The starting design is a 64-residue minibinder that lays two helices against a bacterial tRNA-specific adenosine deaminase.

Target sequence: MQFDDRYFMREAIREGRKALQNGDVPVGAVVVLDARIIGRGHNQVELLKDPTAHAEMIAITSACATVGEKWLYDATLYVTVEPCSMCAGASVLARLKRLVYGVQDIKTGAHSSLFNLLNDPRLNHQIEVTPGVARDECAALMLEFFQSLRQKNDK

Starting binder: MARRRFEDLSPEEQRLRRRIVREAREVAREYAGYEFSEDENFENEYGYEFLINFLYSLFRLYFQ

Modelled complex:
């Protein structure tokens, strides 16, 4: 189908590239409902001087505003990098159905976070997770950031 | 999401994987001072996953 997970991940990548203009790490996200993008976001931590201004947070807020609801029951979040604990918690609070990500976020070489909030059975909501979608394209986006730093000639 | 061996990737996917590996080596050298051995195969799936995780660790250390 024309609108598969890779299609929407590429839209998230397009969002993430916008962060490069502001010197932010290029993480992008889109929220999809009924094959329509209802929310978009990119990392704005440096732009806003706000440590919570992650792509996921912005995309979820945007999606909720679009549908006029606090819960996104049938929506899927696409994000270029595995979400941190804050964004995972926000995704559960928003009642997202699925979360799709590209590149893993492994700080110490472990393959899972000690706090896997997306599908902890003790919570009142669990999210279906699909990792590794368009992983190479998401990795290439990360490399664009380093390439942009080299071109600024501020060494 | 099933892992695919490098040999089973399309030619376009192989070119992208090779570019990512080449550029990640450059980033590691420039920003971390780390020179990977030329004998290390980062095109196979295990080596590639290590390299990508290393690159992301540089993101967190350097820019977060």
């Amino acid at each position: 189908m024309q609108f598969d997970d890779r299609y929407f991940m590429r839209e998230a990548i397009r969002e993430g590239r916008k962060a490069l203009q502001n010197g932010d790490v290029p993480v992008g996200a889109v929220v999809v409902l009924d094959a329509r993008i209802i929310g978009r976001g990119h990392n704005q931590v440096e732009l806003l001087k706000d440590p919570t201004a992650h792509a996921e947070m912005i995309a979820i807020t945007s999606a909720c505003a679009t549908v006029g609801e606090k819960w996104l029951y049938d929506a899927t979040l696409y994000v270029t990098v595995e979400p941190c604990s804050m964004c995972a918690g926000a995704s559960v609070l928003a009642r997202l159905k699925r979360l799709v990500y590209g590149v893993q976020d492994i700080k110490t070489g472990a393959h899972s976070s000690l706090f896997n909030l997306l599908n902890d059975p003790r919570l009142n909501h669990q999210i279906e997770v699909t990792p590794g979608v368009a992983r190479d394209e998401c990795a290439a986006l990360m490399l664009e950031f380093f390439q942009s730093l080299r071109q600024k000639n501020d060494k | 999401m099933a892992r695919r061996r490098f040999e089973d990737l399309s030619p376009e996917e192989q070119r992208l994987r090779r570019r990512i590996v080449r550029e990640a080596r450059e980033v590691a050298r420039e920003y971390a001072g780390y020179e990977f051995s030329e004998d290390e195969n980062f095109e196979n799936e295990y080596g590639y996953e290590f390299l990508i995780n290393f690159l992301y660790s540089l993101f967190r250390l350097y820019f977060q």

All structures and outcomes here are computed predictions, and none has been checked by experiment.

The binder's I20, V27 and Y31 on helix 1, with L55, F59 and F63 on helix 2, cover a hydrophobic stretch of target helix that includes M142, L143, F145 and F146. Beside it, binder R17 pairs with target D136, and binder E45 and E49 with target R135. Helix 2 also reaches the target loop around D105. From here on, residues numbered above 64 are the target's, and lower numbers are the binder's unless marked otherwise.

The first variant, M1F+I20V+E23N+L55P, ranks worse than the start. The model cannot place it reliably. Originally, I20, E23 and L55 all lean on L143, while M1 only grazes the target. Proline may disrupt helix 2, and the shorter side chains may uncover L143, but their effects cannot be separated.

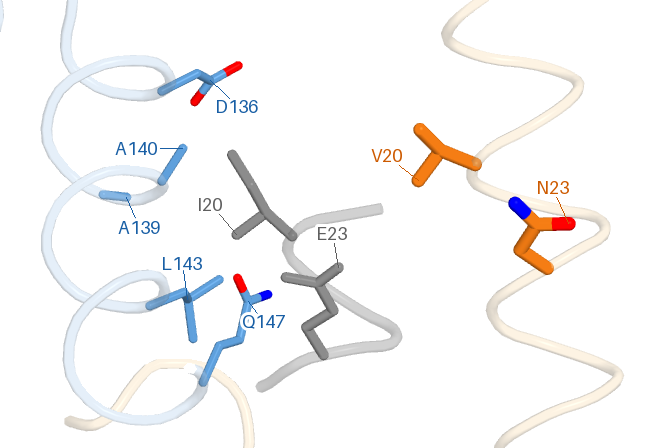
I20V and E23N are laid onto the earlier pose near target D136, L143 and Q147, with old side chains gray, new ones orange and target residues blue. In every panel, a dashed line is a polar contact in that particular model; a bond that most other predictions lack is treated as absent in the text.

F50E, on helix 2, comes out ahead in the prediction and is kept. The phenylalanine has no stable partner on the target, whereas glutamate forms a salt bridge with K107, a plausible source of the gain. The binder also shifts: E49 meets I106 and Y56 meets V103, while N53 leaves I106 and R60 leaves D105.

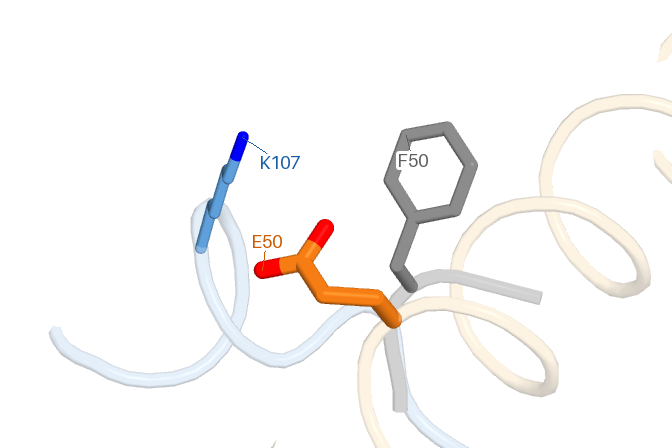
F50E is shown with target K107.

With M1T+L16H+E23L+Y48K, predicted affinity falls sharply. No dependable pose emerges. In the best design so far, L16 and Y48 rest against D136, Y48 also hydrogen-bonds to it, and E23 hydrogen-bonds to Q147. Three interface residues change together, so none can take the blame alone.

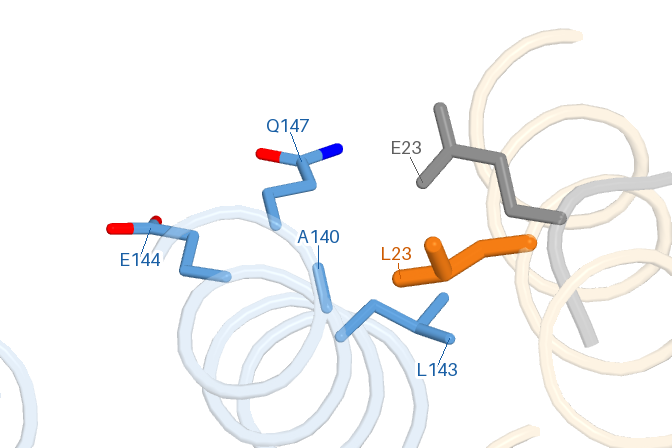
E23L is laid onto the earlier pose near target A140, L143, E144 and Q147.

I52L ranks better and joins the design. Isoleucine at this helix 2 position only brushes V103, R135 and A139. Leucine settles against R135, and N53 regains I106. The two side chains are the same size, but leucine branches farther from the backbone, which probably suits both the helix and the space beside the arginine.

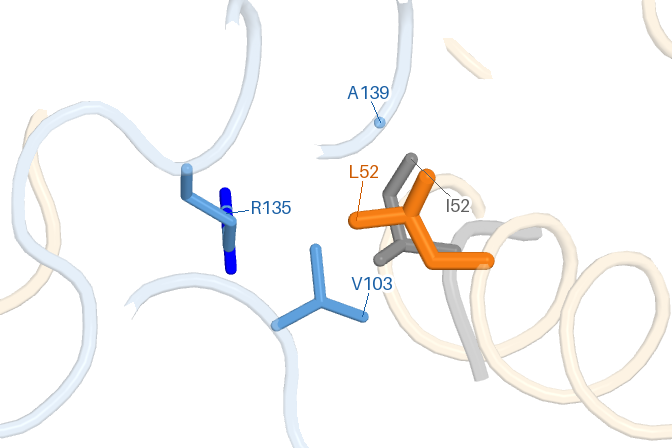
I52L is shown among target V103, R135 and A139.

N53S makes the design far less likely to bind, by the model, and is set aside. Asparagine here on helix 2 lies against I106, and the shorter serine may lose that support. With no trustworthy pose for the variant, this remains a guess.

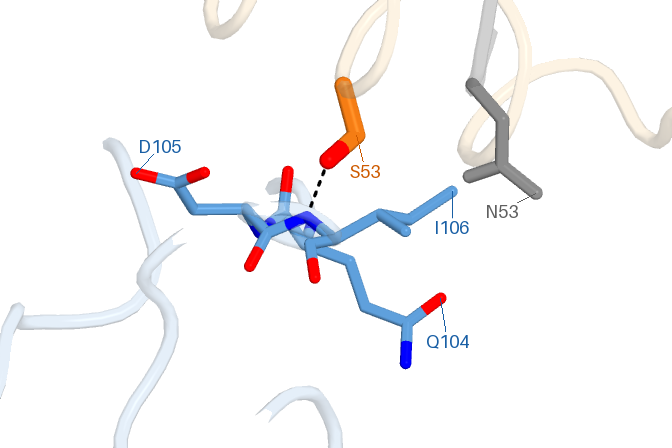
N53S is shown beside target Q104, D105 and I106.

A24I, on helix 1, comes out far behind in the prediction. The alanine is only just in contact with L143, and the isoleucine variant cannot be placed with confidence. A light contact need not mean spare room: a bulky, branched side chain may crowd its neighbours.

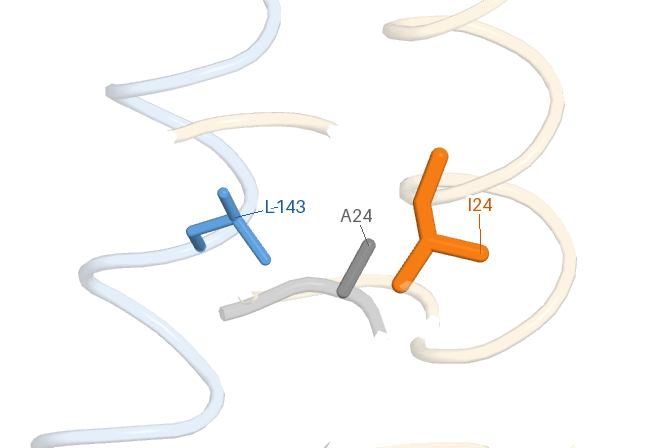
A24I is laid onto the earlier pose beside target L143.

L58G ranks far worse. The leucine sits against F146, while glycine makes no lasting target contact. Y31 also loses its backbone hydrogen bond to F146 and its contact with L149, and L55 leaves M142. Despite new contacts at I20 and S57, glycine probably loosens both helix 2 and the hydrophobic cluster.

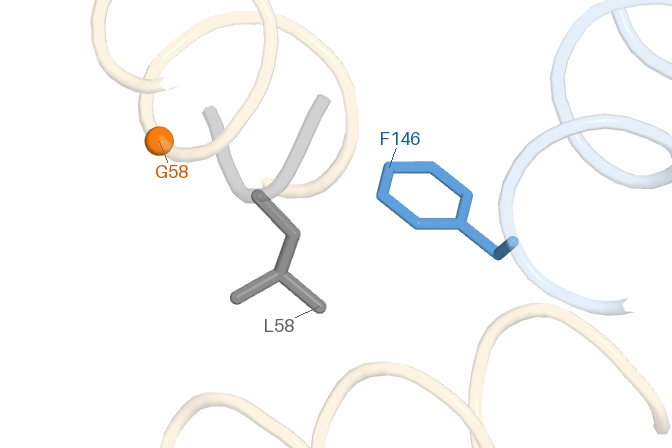
L58G is shown with target F146.

Predicted affinity drops steeply with E23A, on helix 1. Glutamate does two jobs here, laying its carbon chain on L143 and hydrogen-bonding to Q147. Alanine has neither the reach nor the polar tip, which may explain the result, although the variant's pose is uncertain.

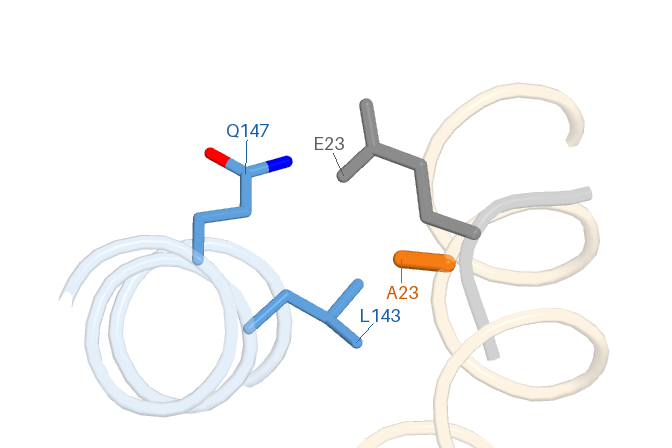
E23A is laid onto the earlier pose near target L143 and Q147.

R25K+Y46D+E49D+N53S ranks better, and all four substitutions carry forward. Positions 25 and 46 have no settled target contact before or after. D49 keeps the salt bridge to R135 and touches I106. Where asparagine rested on I106, S53 hydrogen-bonds to that residue's backbone and to D105. L58, meanwhile, slips off F146.

Recall that N53S alone ranks far worse. Its effect apparently depends on its companions, perhaps because the shorter D49 lets helix 2 approach the loop differently. No single substitution can be credited.

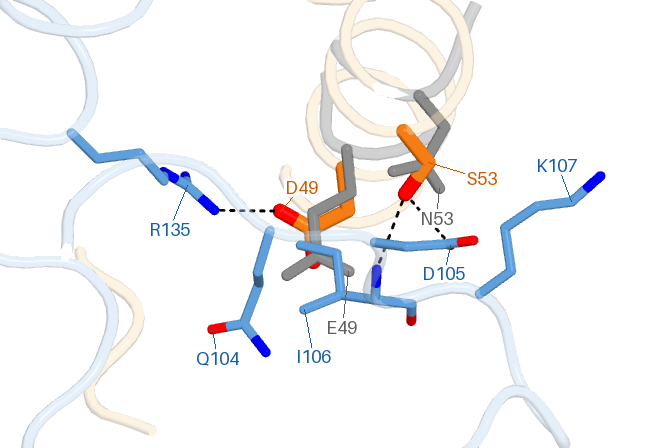
N53S and E49D are shown with target D105, I106 and R135.

F59A comes out behind in the prediction. This helix 2 phenylalanine reaches target V25, P26, V27, V81 and M142. Of these, alanine keeps only target V25, while picking up F145 and F146, and Y56 loses its hold on E82. A methyl group is probably too small for this hydrophobic site.

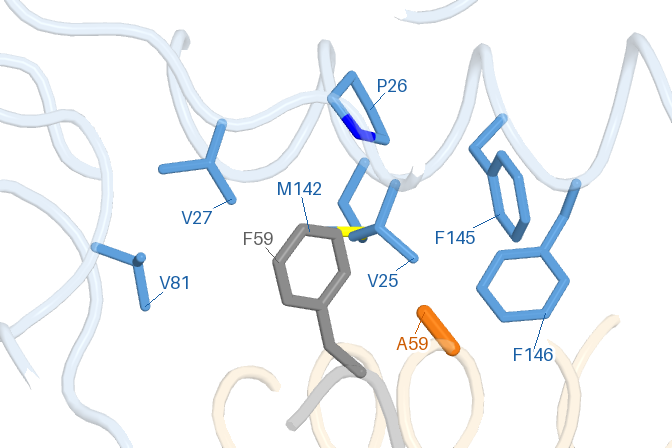
F59A is shown among target V25, V81, M142, F145 and F146.

E23L, now on its own, ranks far worse. Leucine touches L143 just as glutamate does, and the Q147 hydrogen bond is already absent from the best design so far. Elsewhere Y56 loses Q104, and R3 comes near the similarly charged R135. The contacts do not clearly explain so large a drop, but both nonpolar replacements tried alone here fare badly.

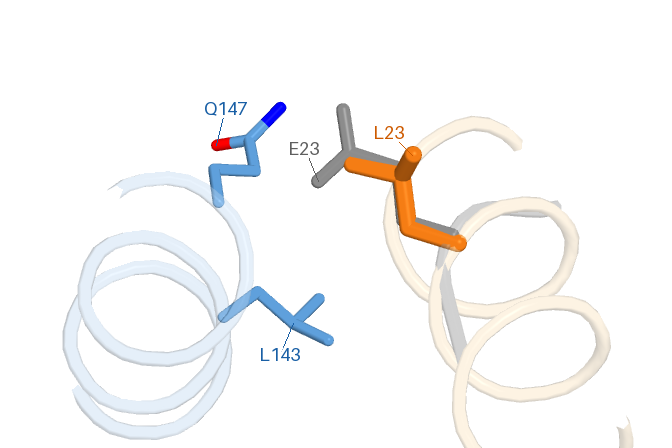
E23L is shown with target L143 and Q147.

With F59L, predicted affinity rises, and the substitution is retained. Leucine gives up target P26, V27 and V81, keeps target V25 and M142, and adds F145 and F146. L52 also gains A139, and S53 gains packing against I106. Alanine reaches the same two phenylalanines, so leucine's advantage may lie in having enough bulk to hold M142 as well.

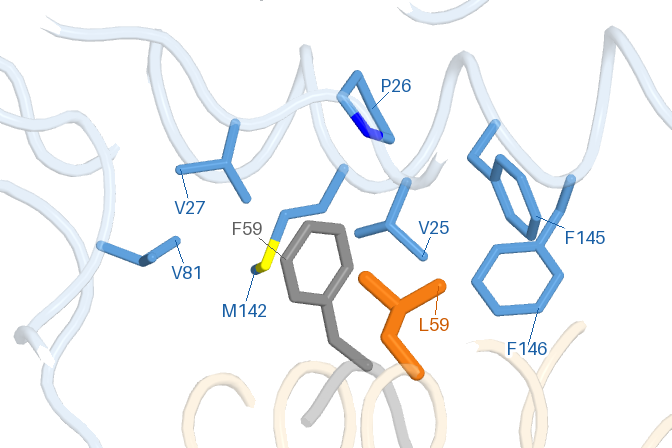
F59L is shown among target V25, V81, M142, F145 and F146.

F42P is more likely to bind, by the model, and becomes the best design so far. Neither residue at this loop position holds a contact with the target. Elsewhere L16 gains E137, and R4 approaches the like charge of target R6. Proline might stiffen the loop before helix 2, but the contacts leave the cause open.

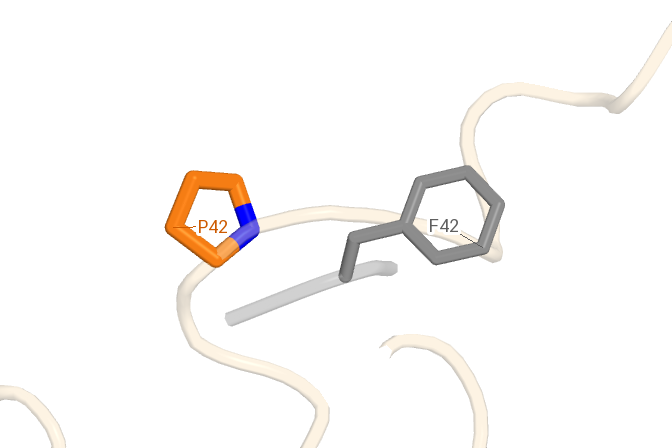
F42P is shown with the old binder laid onto the new pose and no target residue close enough to draw.

Y48E comes out far behind in the prediction. The helix 2 tyrosine lies across R135 and D136 and hydrogen-bonds to the latter, while the variant finds no reliable pose. Glutamate removes the ring and may also be repelled by D136.

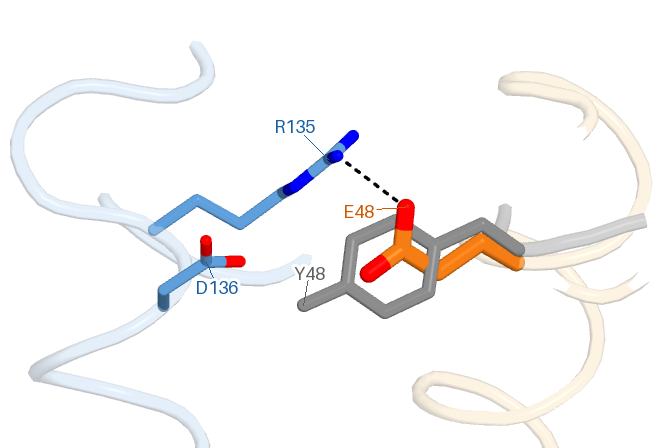
Y48E is shown with target R135 and D136.

Y48R ranks far worse too. Its placement is likewise unresolved. Arginine could pair with D136 but would sit beside R135. Since both charges fare badly, the likely requirement is a neutral side chain that can cover the pair and still offer a hydrogen bond.

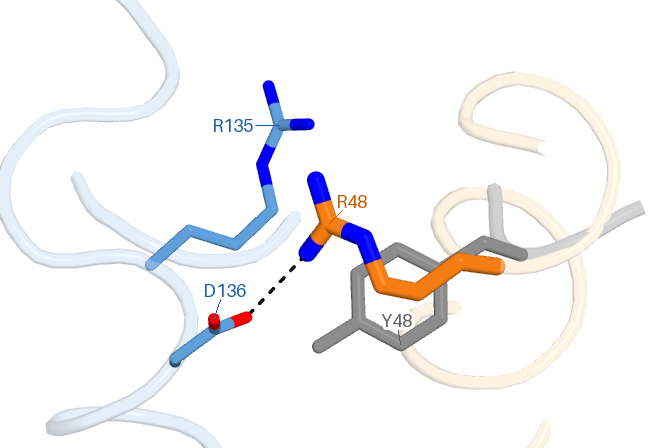
Y48R is shown with target R135 and D136.

D49Q leaves predicted affinity about the same, so aspartate stays. Glutamine trades the R135 salt bridge for a hydrogen bond, adds another to the Q104 backbone and touches I106. These contacts appear to offset the lost charge pairing.

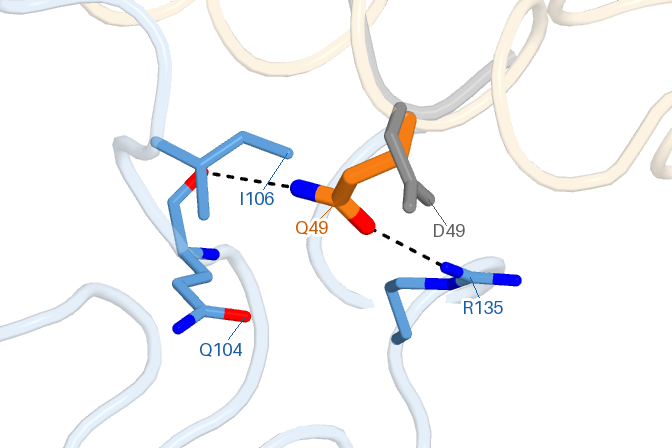
D49Q is shown with target Q104, I106 and R135.

R60Y ranks worse. Late in helix 2, the arginine only skims E82, C84 and T108. Tyrosine presses against K107 and T108, but Y56 loses its hydrogen bond to the E82 backbone. The added packing may cost more in a neighbour's geometry than it returns.

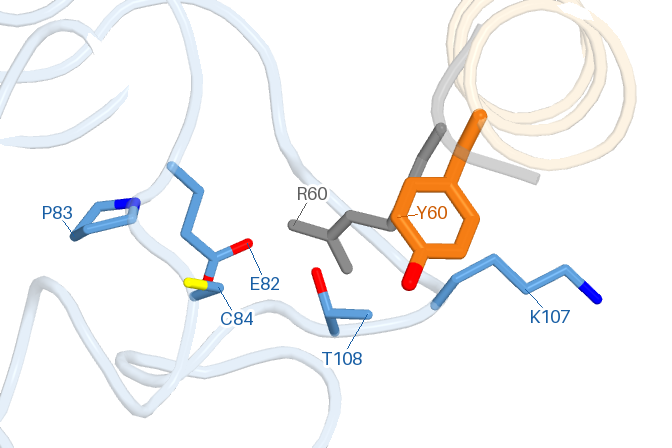
R60Y is shown near target E82, C84, K107 and T108.

The best design overall carries R25K+F42P+Y46D+E49D+F50E+I52L+N53S+F59L. It ranks far better than the start, and its interface is predicted with confidence.

Final binder: MARRRFEDLSPEEQRLRRRIVREAKEVAREYAGYEFSEDENPENEDGYDELLSFLYSLLRLYFQ

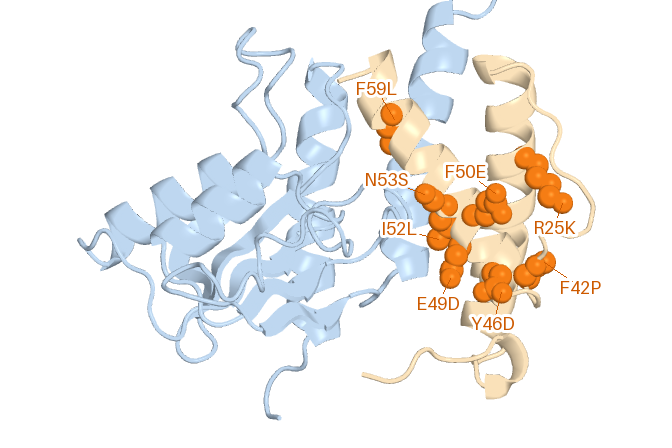
The final complex is shown with the target pale blue, the binder pale orange and the side chains that differ from the start as orange spheres.

Against this target, the predictions favor a continuous hydrophobic face over M142, L143, F145, F146 and L149, supplied by the binder's I20, V27, Y31, L55, L58, L59 and F63. Fit matters: leucine is preferred to phenylalanine or alanine at 59, and to isoleucine at 52. Around target R135 and D136, they favor tyrosine at 48, flanked by R17, E45 and an acid or glutamine at 49. Glutamate suits position 23, next to L143 and Q147, and Y56 ties helix 2 to the target's loops.

Glutamate at 50 and proline at 42 are also favored, as is serine at 53 in combination only, although none holds a steady target contact in the final model. The changes to avoid are a charge at 48, a nonpolar residue at 23, bulk at 24, glycine at 58 and tyrosine at 60.